Target, a SopA family protein from Enterobacteriaceae: MLREVSISNDTISVKFYRNEKIECACNFLMDKDAQGYIDLSDFDLINCHFKGDVISKVSFLSSNLQHVTFECKEIENCNFTKATVDNVIFKCRRLHNVIFLKTSGECVDFSQNILDTVDFSQSQLGHSNLYERIPFARHPLF

Starting minibinder: PSNKEIAEQLVARLSVLPVEIEVSREDDGGGDEAYSLYPIPPATDQKDTMRRAMEIIDEVLENN

Predicted starting complex, target first:
Amino acid sequence: MLREVSISNDTISVKFYRNEKIECACNFLMDKDAQGYIDLSDFDLINCHFKGDVISKVSFLSSNLQHVTFECKEIENCNFTKATVDNVIFKCRRLHNVIFLKTSGECVDFSQNILDTVDFSQSQLGHSNLYERIPFARHPLF
Amino acid sequence: PSNKEIAEQLVARLSVLPVEIEVSREDDGGGDEAYSLYPIPPATDQKDTMRRAMEIIDEVLENN
């Protein structure tokens, strides 16, 4: 079973496939949080495959993102505060202005991403290639 | 279960939510029908409805 998620303007589209003969597509007009971010907080998004060009202004606050793949060109202005990101794959070129405050997860590899203005404060990203991609001046605690 | 039975189960299970469900059926003459389902949530409270819909769909498709 495949779960594909796309975010376009004000709409989240989630497509579920059993096989070539069963498709269920949910299109939701997106709620915004207090800062104007698309509100995907407190969701169970395990195994979701996010697809798009630019994923922008999305809050994943406290969401379960285990085994999620982000397949896009860039992720920007996104908040992963307190999210669980075990085995997340960032299949994208660049992360820009992204927050991983108090984010936890194992096996998250950033070695192939350009990291620009990414905050890892208080994160617990075990077995991650964080130090090789981030200048020490930008990693406050290790 | 047949594709029709799975689609009927999806409609039945999603009907507990405040959604309208559009169903598209395609019969190619080969005896194996295809179904596309589009739950349409209300204009408000879409986050909770989205969460519940995703849980229902996931359960039905995983168990069949």

All structures and outcomes below were predicted by computation, and none was measured in an experiment.

## Candidate 1: A43P and Q46T

With A43P and Q46T, predicted affinity decreased relative to the starting design, which remained the baseline. Binder loop residue Q46 had rested against target F28 and L29 and hydrogen-bonded to the L29 backbone, whereas A43 had no stable contact. The candidate could not be placed reliably, so a loss of reach with threonine was only a possible cause.

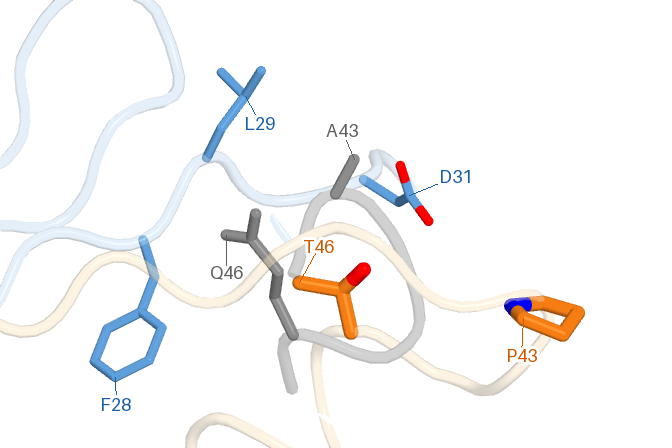
Q46T and A43P near target F28, L29 and D31, with old side chains in gray, new ones in orange and target residues in blue. Throughout, dashed lines are the polar contacts of just the one model drawn; the description keeps to bonds found in a majority of the models.

## Candidate 2: A34E and M50S

A34E with M50S was computed to be strongly unfavorable. Binder A34, in strand 2, had touched target K21, while M50, in helix 2, had sat among target I12, F28, L40 and F43. No dependable pose emerged, but a small, polar serine would probably leave that hydrophobic pocket unfilled.

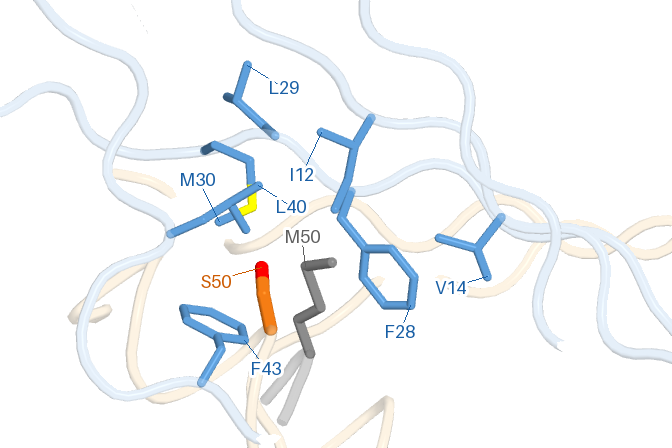
M50S among target I12, F28, L40 and F43.

## Candidate 3: R51T and D58W

The helix 2 edits R51T and D58W were expected to hurt considerably. Binder R51 had lain against target F43 and hydrogen-bonded to the backbone of target D42, and binder D58 had contacted target M1. The new contacts were uncertain. Threonine may have been too short to replace arginine, or tryptophan too bulky for its site.

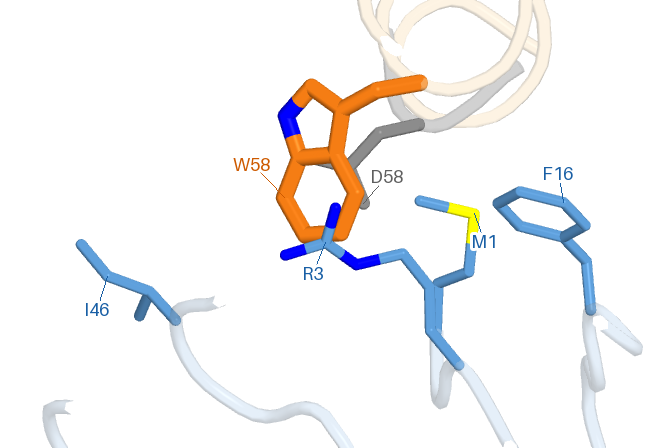
D58W beside target M1, R3 and F16.

## Candidate 4: L10P and D32L

The candidate carrying L10P and D32L was inferior by the score. Binder L10, in helix 1, had only grazed target I22, and binder D32, in strand 2, had leaned on target K21. The model settled on no clear arrangement. Proline could have distorted the helix, while leucine removed a negative charge near a target lysine.

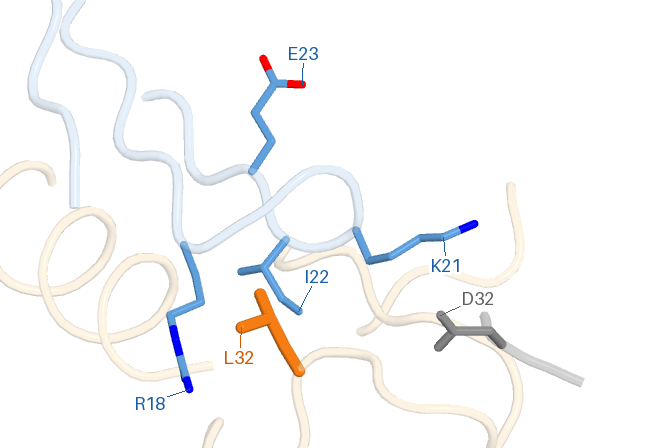
D32L laid onto the baseline pose, near target K21, I22 and E23.

## Candidate 5: D28G and M50E

Combining D28G with M50E decreased predicted affinity sharply. Binder loop residue D28 had formed a salt bridge with target K21, which glycine cannot make. Although the pose was unresolved, burying glutamate in the hydrophobic pocket occupied by binder M50 would probably also be costly.

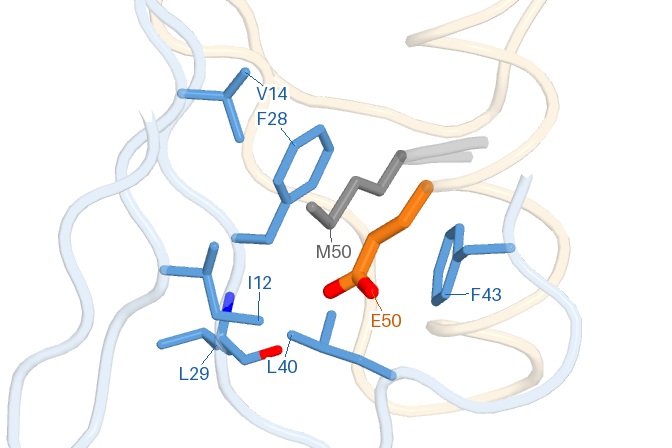
M50E with target I12, F28, L40 and F43.

## Candidate 6: T49R and L61K

T49R and L61K, both in helix 2, gave a candidate far inferior by the score. Binder T49 had brushed target F28, whereas binder L61 had packed against target M1, F16 and R18. Putting a charge at the more engaged position 61 was a plausible cause, but there was no trustworthy pose to support this.

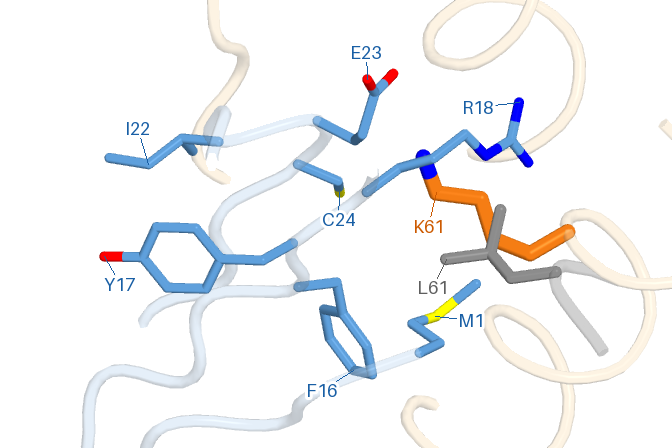
L61K near target M1, F16 and R18.

## Candidate 7: M50K and M54T

Together, M50K and M54T were computed to be highly unfavorable. Binder M54 had contacted target R3 and F16, one helical turn from the pocket-filling M50. The complex was not predicted with confidence. Exchanging both methionines for a charged residue and a short polar one probably eroded the nonpolar face of helix 2.

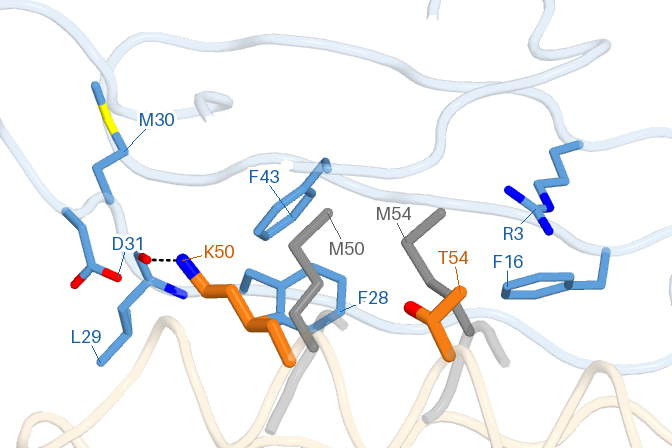
M50K and M54T facing target R3, F16, F28 and F43.

## Candidate 8: Y38D and Q46V

The loop edits Y38D and Q46V left predicted affinity essentially unchanged and were not retained. Binder Y38 had touched target A25, but aspartate found no stable partner. Binder V46 packed against target F28 and M30, without glutamine's hydrogen bond to target L29.

The binder also shifted. Its L37 lost packing with target C24 and backbone pairing with A25, while binder I6 met target I22, binder V19 met target F28, and binder E20 formed a backbone hydrogen bond with target N27. Gains and losses apparently balanced.

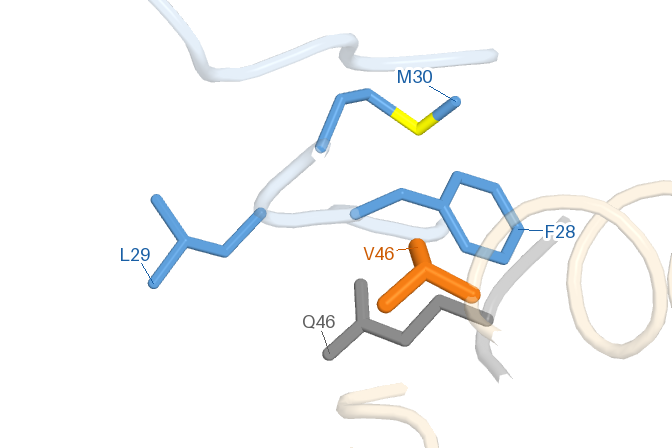
Q46V beside target F28, L29 and M30.

## Candidate 9: Q46F and M50Y

Q46F paired with M50Y was expected to hurt. The original binder residues had both contacted target F28, and the placement of their aromatic replacements remained uncertain. Phenylalanine lacks glutamine's hydrogen-bonding group, and a rigid tyrosine may have fitted the pocket less well than flexible methionine.

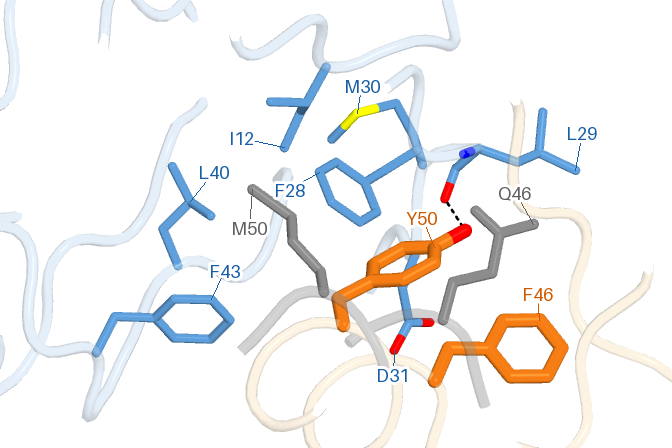
M50Y and Q46F near target I12, F28, L29 and F43.

## Candidate 10: E22T and R25Y

With E22T and R25Y in strand 1, predicted affinity increased, and this candidate became the baseline. Neither original residue had held a stable contact. In a shifted pose, binder T22 paired its backbone with that of target A25, and binder Y25 lightly touched target K21 and I22.

As in candidate 8, binder I6, V19 and E20 engaged target I22, F28 and N27, respectively, while binder L37 released target C24 and A25. Strand 1 thus appeared to take over from strand 2 along the target's strand. Threonine and tyrosine both suit β-strands and may have stabilized this pairing, although their contributions were not separated.

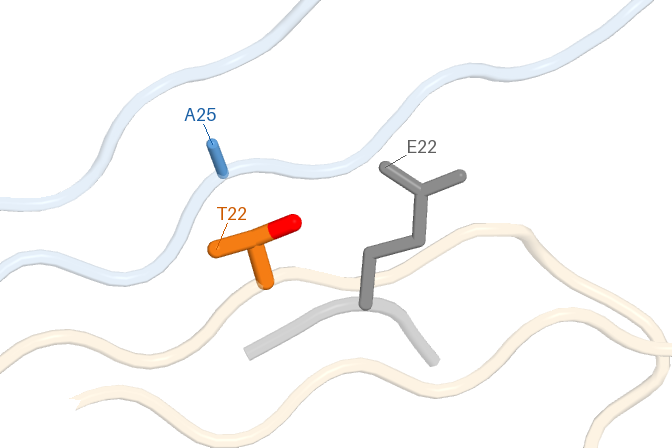
E22T beside target A25, with the old binder laid onto the new pose.

## Candidate 11: M50H and I57L

M50H with I57L was much inferior to the new baseline by the score. Binder M50 had still filled its pocket, and binder I57, further along helix 2, had contacted target F16 and C24. No reliable geometry was obtained. Histidine's polar ring or leucine's different branching could have disturbed this packing.

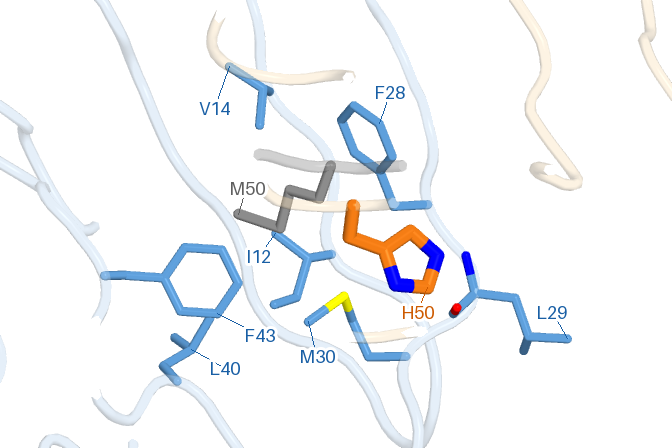
M50H among target I12, F28, L40 and F43.

## Candidate 12: L10K and Y25D

Introducing L10K and Y25D produced a large decrease in predicted affinity. Binder L10 had only skimmed target I22 and C24, as binder Y25 had target K21 and I22, and the new pose was indeterminate. Such light contacts did not explain the loss, though the added charges may have unsettled the binder's own fold.

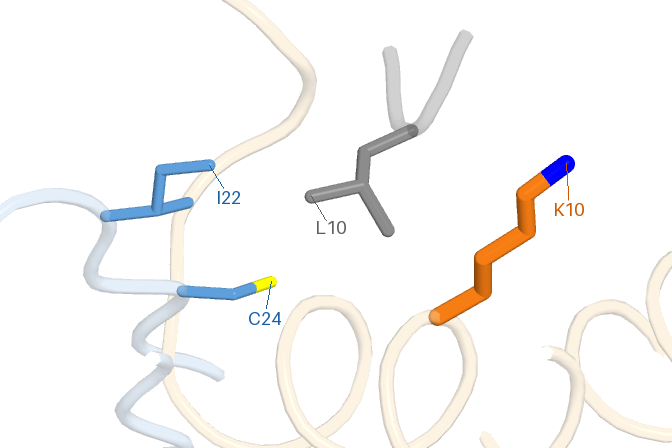
L10K laid onto the baseline pose, near target I22 and C24.

## Candidate 13: N3Q and I21T

N3Q and I21T were computed to be favorable as a pair, and both joined the baseline. In helix 1, binder Q3 contacted target K21, whereas N3 had contacted target I22. In strand 1, binder T21 preserved isoleucine's packing against target C26.

New packing also arose between binder V19 and target C26, binder Y25 and target I22, and binder M54 and target F43. This suggested a closer overall fit, which could not be credited to either edit alone.

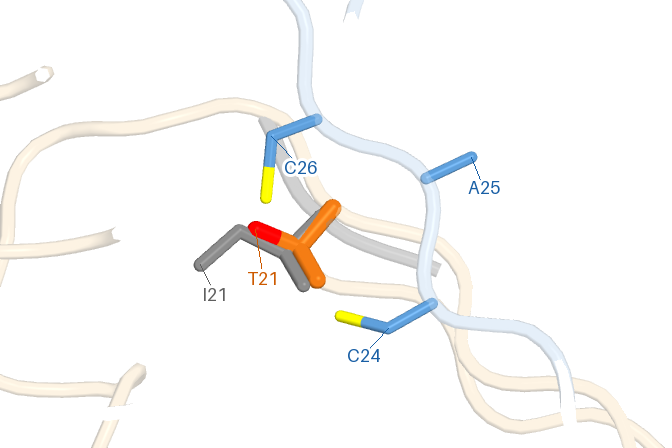
I21T alongside target C24, A25 and C26.

## Candidate 14: L10F and L14P

The helix 1 edits L10F and L14P were expected to hurt severely. Both binder leucines had made only marginal contact around target C24, and the candidate could not be positioned with any certainty. A proline-induced break in the helix or crowding by phenylalanine seemed likelier than a direct loss of target contact.

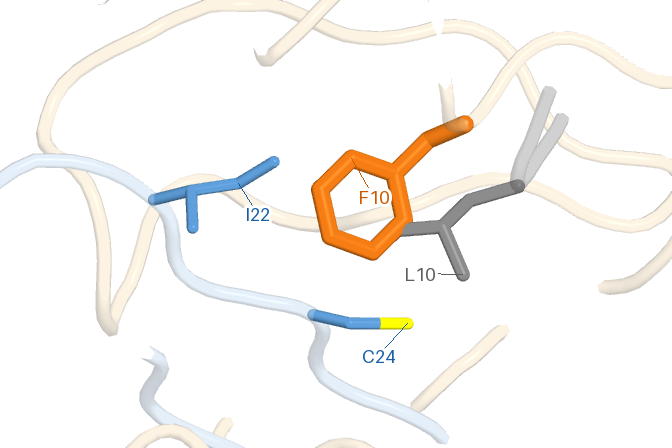
L10F superimposed on the baseline pose, with target I22 and C24.

## Candidate 15: A7I and I57Y

A7I with I57Y decreased predicted affinity markedly. In helix 1, binder I7 packed against target I22, which alanine had scarcely reached. Binder Y57 kept target F16, exchanged target C24 for M1, and hydrogen-bonded to the backbone of target Y17 and R18. However, binder I6 lost target I22 and binder D58 lost target M1, suggesting that the larger side chains displaced their neighbors.

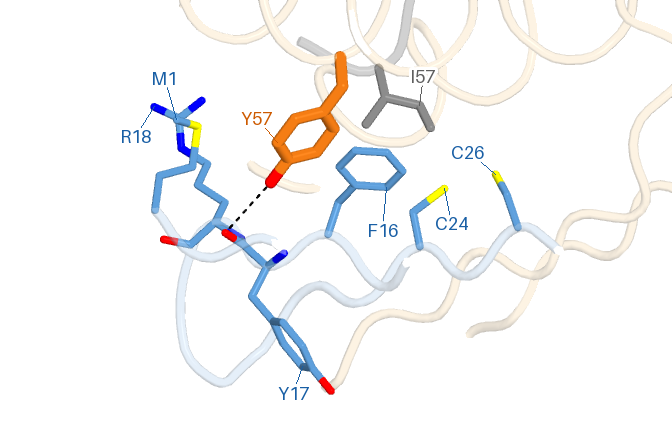
I57Y near target M1, F16, Y17, R18 and C24.

## Candidate 16: E26W and K47W

E26W and K47W yielded a candidate inferior by the score. In strand 1, binder W26 retained its backbone pairing and packing with target K21 and added target I22 and E23. In helix 2, binder W47 still touched target D39 and F43 and bonded to the S41 backbone. It lacked lysine's salt bridge to target D39, bond to the S41 side chain and contact with M30.

Binder L61 gained target I22 as binder Y25 lost it, and binder D45 and Q46 lost hydrogen bonds to the target backbone at D31 and L29. The added packing apparently did not offset the polar losses.

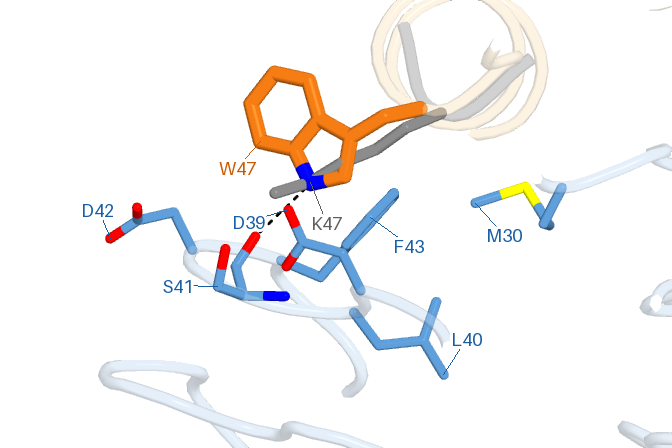
K47W beside target M30, D39, S41 and F43.

## Candidate 17: Y25R and M50F

The reversion Y25R, combined with M50F, was computed to be very unfavorable. Binder R25 only grazed target K21 and I22, where tyrosine had packed against I22. Binder F50 kept methionine's pocket contacts and also reached target V14. Elsewhere, binder Q3 gained target I22 and binder V19 lost target C26. These modest changes did not readily explain so large a loss, although a rigid ring may have strained the fit.

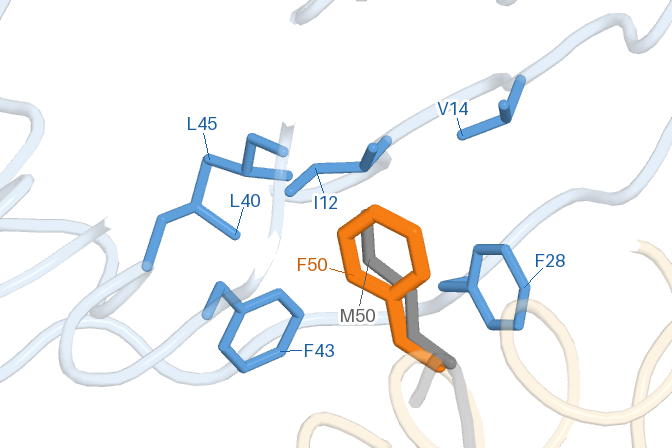
M50F among target I12, V14, F28, L40 and F43.

## Candidate 18: L10V and M50D

With L10V and M50D, predicted affinity decreased steeply. Binder V10 made no persistent contact, and binder D50 kept only target F28 from the pocket. The binder moved, bringing its L37, Y38 and Q46 against target C26, N27 and D31, respectively, while binder I6 left target I22 and binder V19 left target C26 and F28. This was consistent with a nonpolar pocket excluding a short, charged side chain.

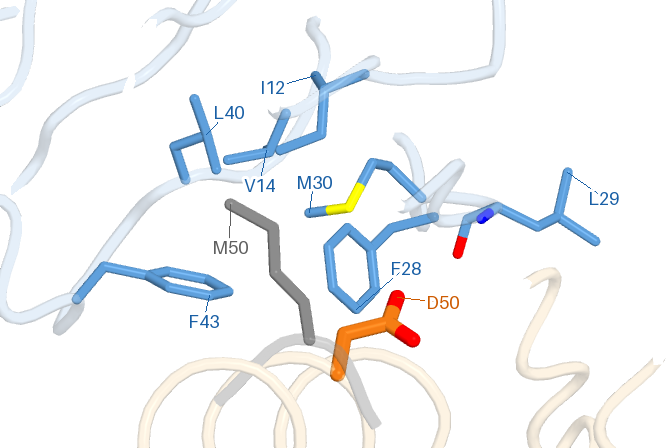
M50D with target I12, F28, L40 and F43.

## Candidate 19: L14K and D45L

L14K plus D45L was far inferior by the score. Binder L14 had made slight contact with target C24. Binder loop residue D45 had packed against target D31 and hydrogen-bonded to its backbone despite their like charges. With no credible pose, the cause remained open: losing that bond may have outweighed any relief of repulsion, or lysine may have disrupted the packing of helix 1.

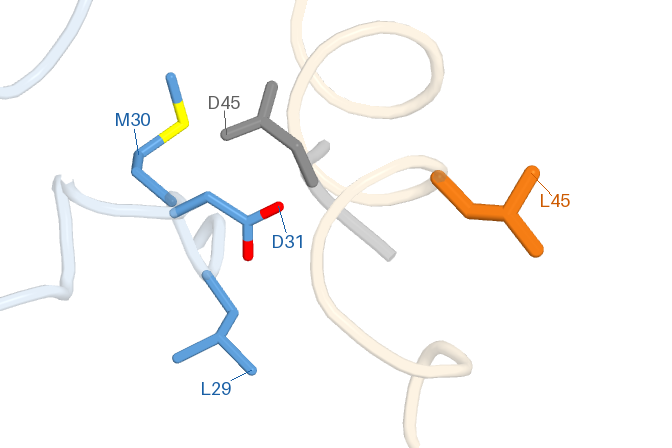
D45L laid onto the baseline pose, near target L29, M30 and D31.

## Final design and target preferences

Candidate 13 was the best design overall. It carried N3Q, I21T, E22T and R25Y, was far superior to the start by the score, and had a confidently predicted interface.

Final sequence: PSQKEIAEQLVARLSVLPVETTVSYEDDGGGDEAYSLYPIPPATDQKDTMRRAMEIIDEVLENN

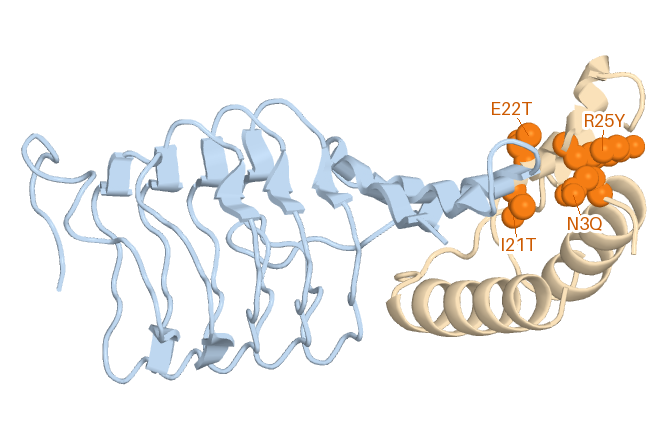
The final complex, with the target in pale blue, the binder in pale orange and side chains that differ from the start as orange spheres.

The predictions favored a binder that combined strand pairing with a largely hydrophobic helix face. Binder E20, T22, S24 and E26 paired through their backbones with target N27, A25, E23 and K21. Strand-forming side chains suited this stretch, including threonine at binder positions 21 and 22 and tyrosine at 25, while binder Q3, I6 and V19 packed alongside.

On helix 2, the predictions favored flexible, nonpolar methionine at position 50, facing target I12, F28, L40 and F43. Every candidate with a small, charged or aromatic replacement fared worse, although each carried a second edit. Binder M54, I57 and L61 extended this face with medium-sized hydrophobic side chains toward target F16, C24 and M1. At the polar rim, the preferred design kept binder K47 against target D39 and S41, with binder D45, Q46 and R51 hydrogen-bonding to the target backbone.

The predictions argued against charges on the hydrophobic face, prolines or lysines in place of the helix 1 leucines, and bulky aromatics that gained contacts at the expense of neighboring packing or polar bonds.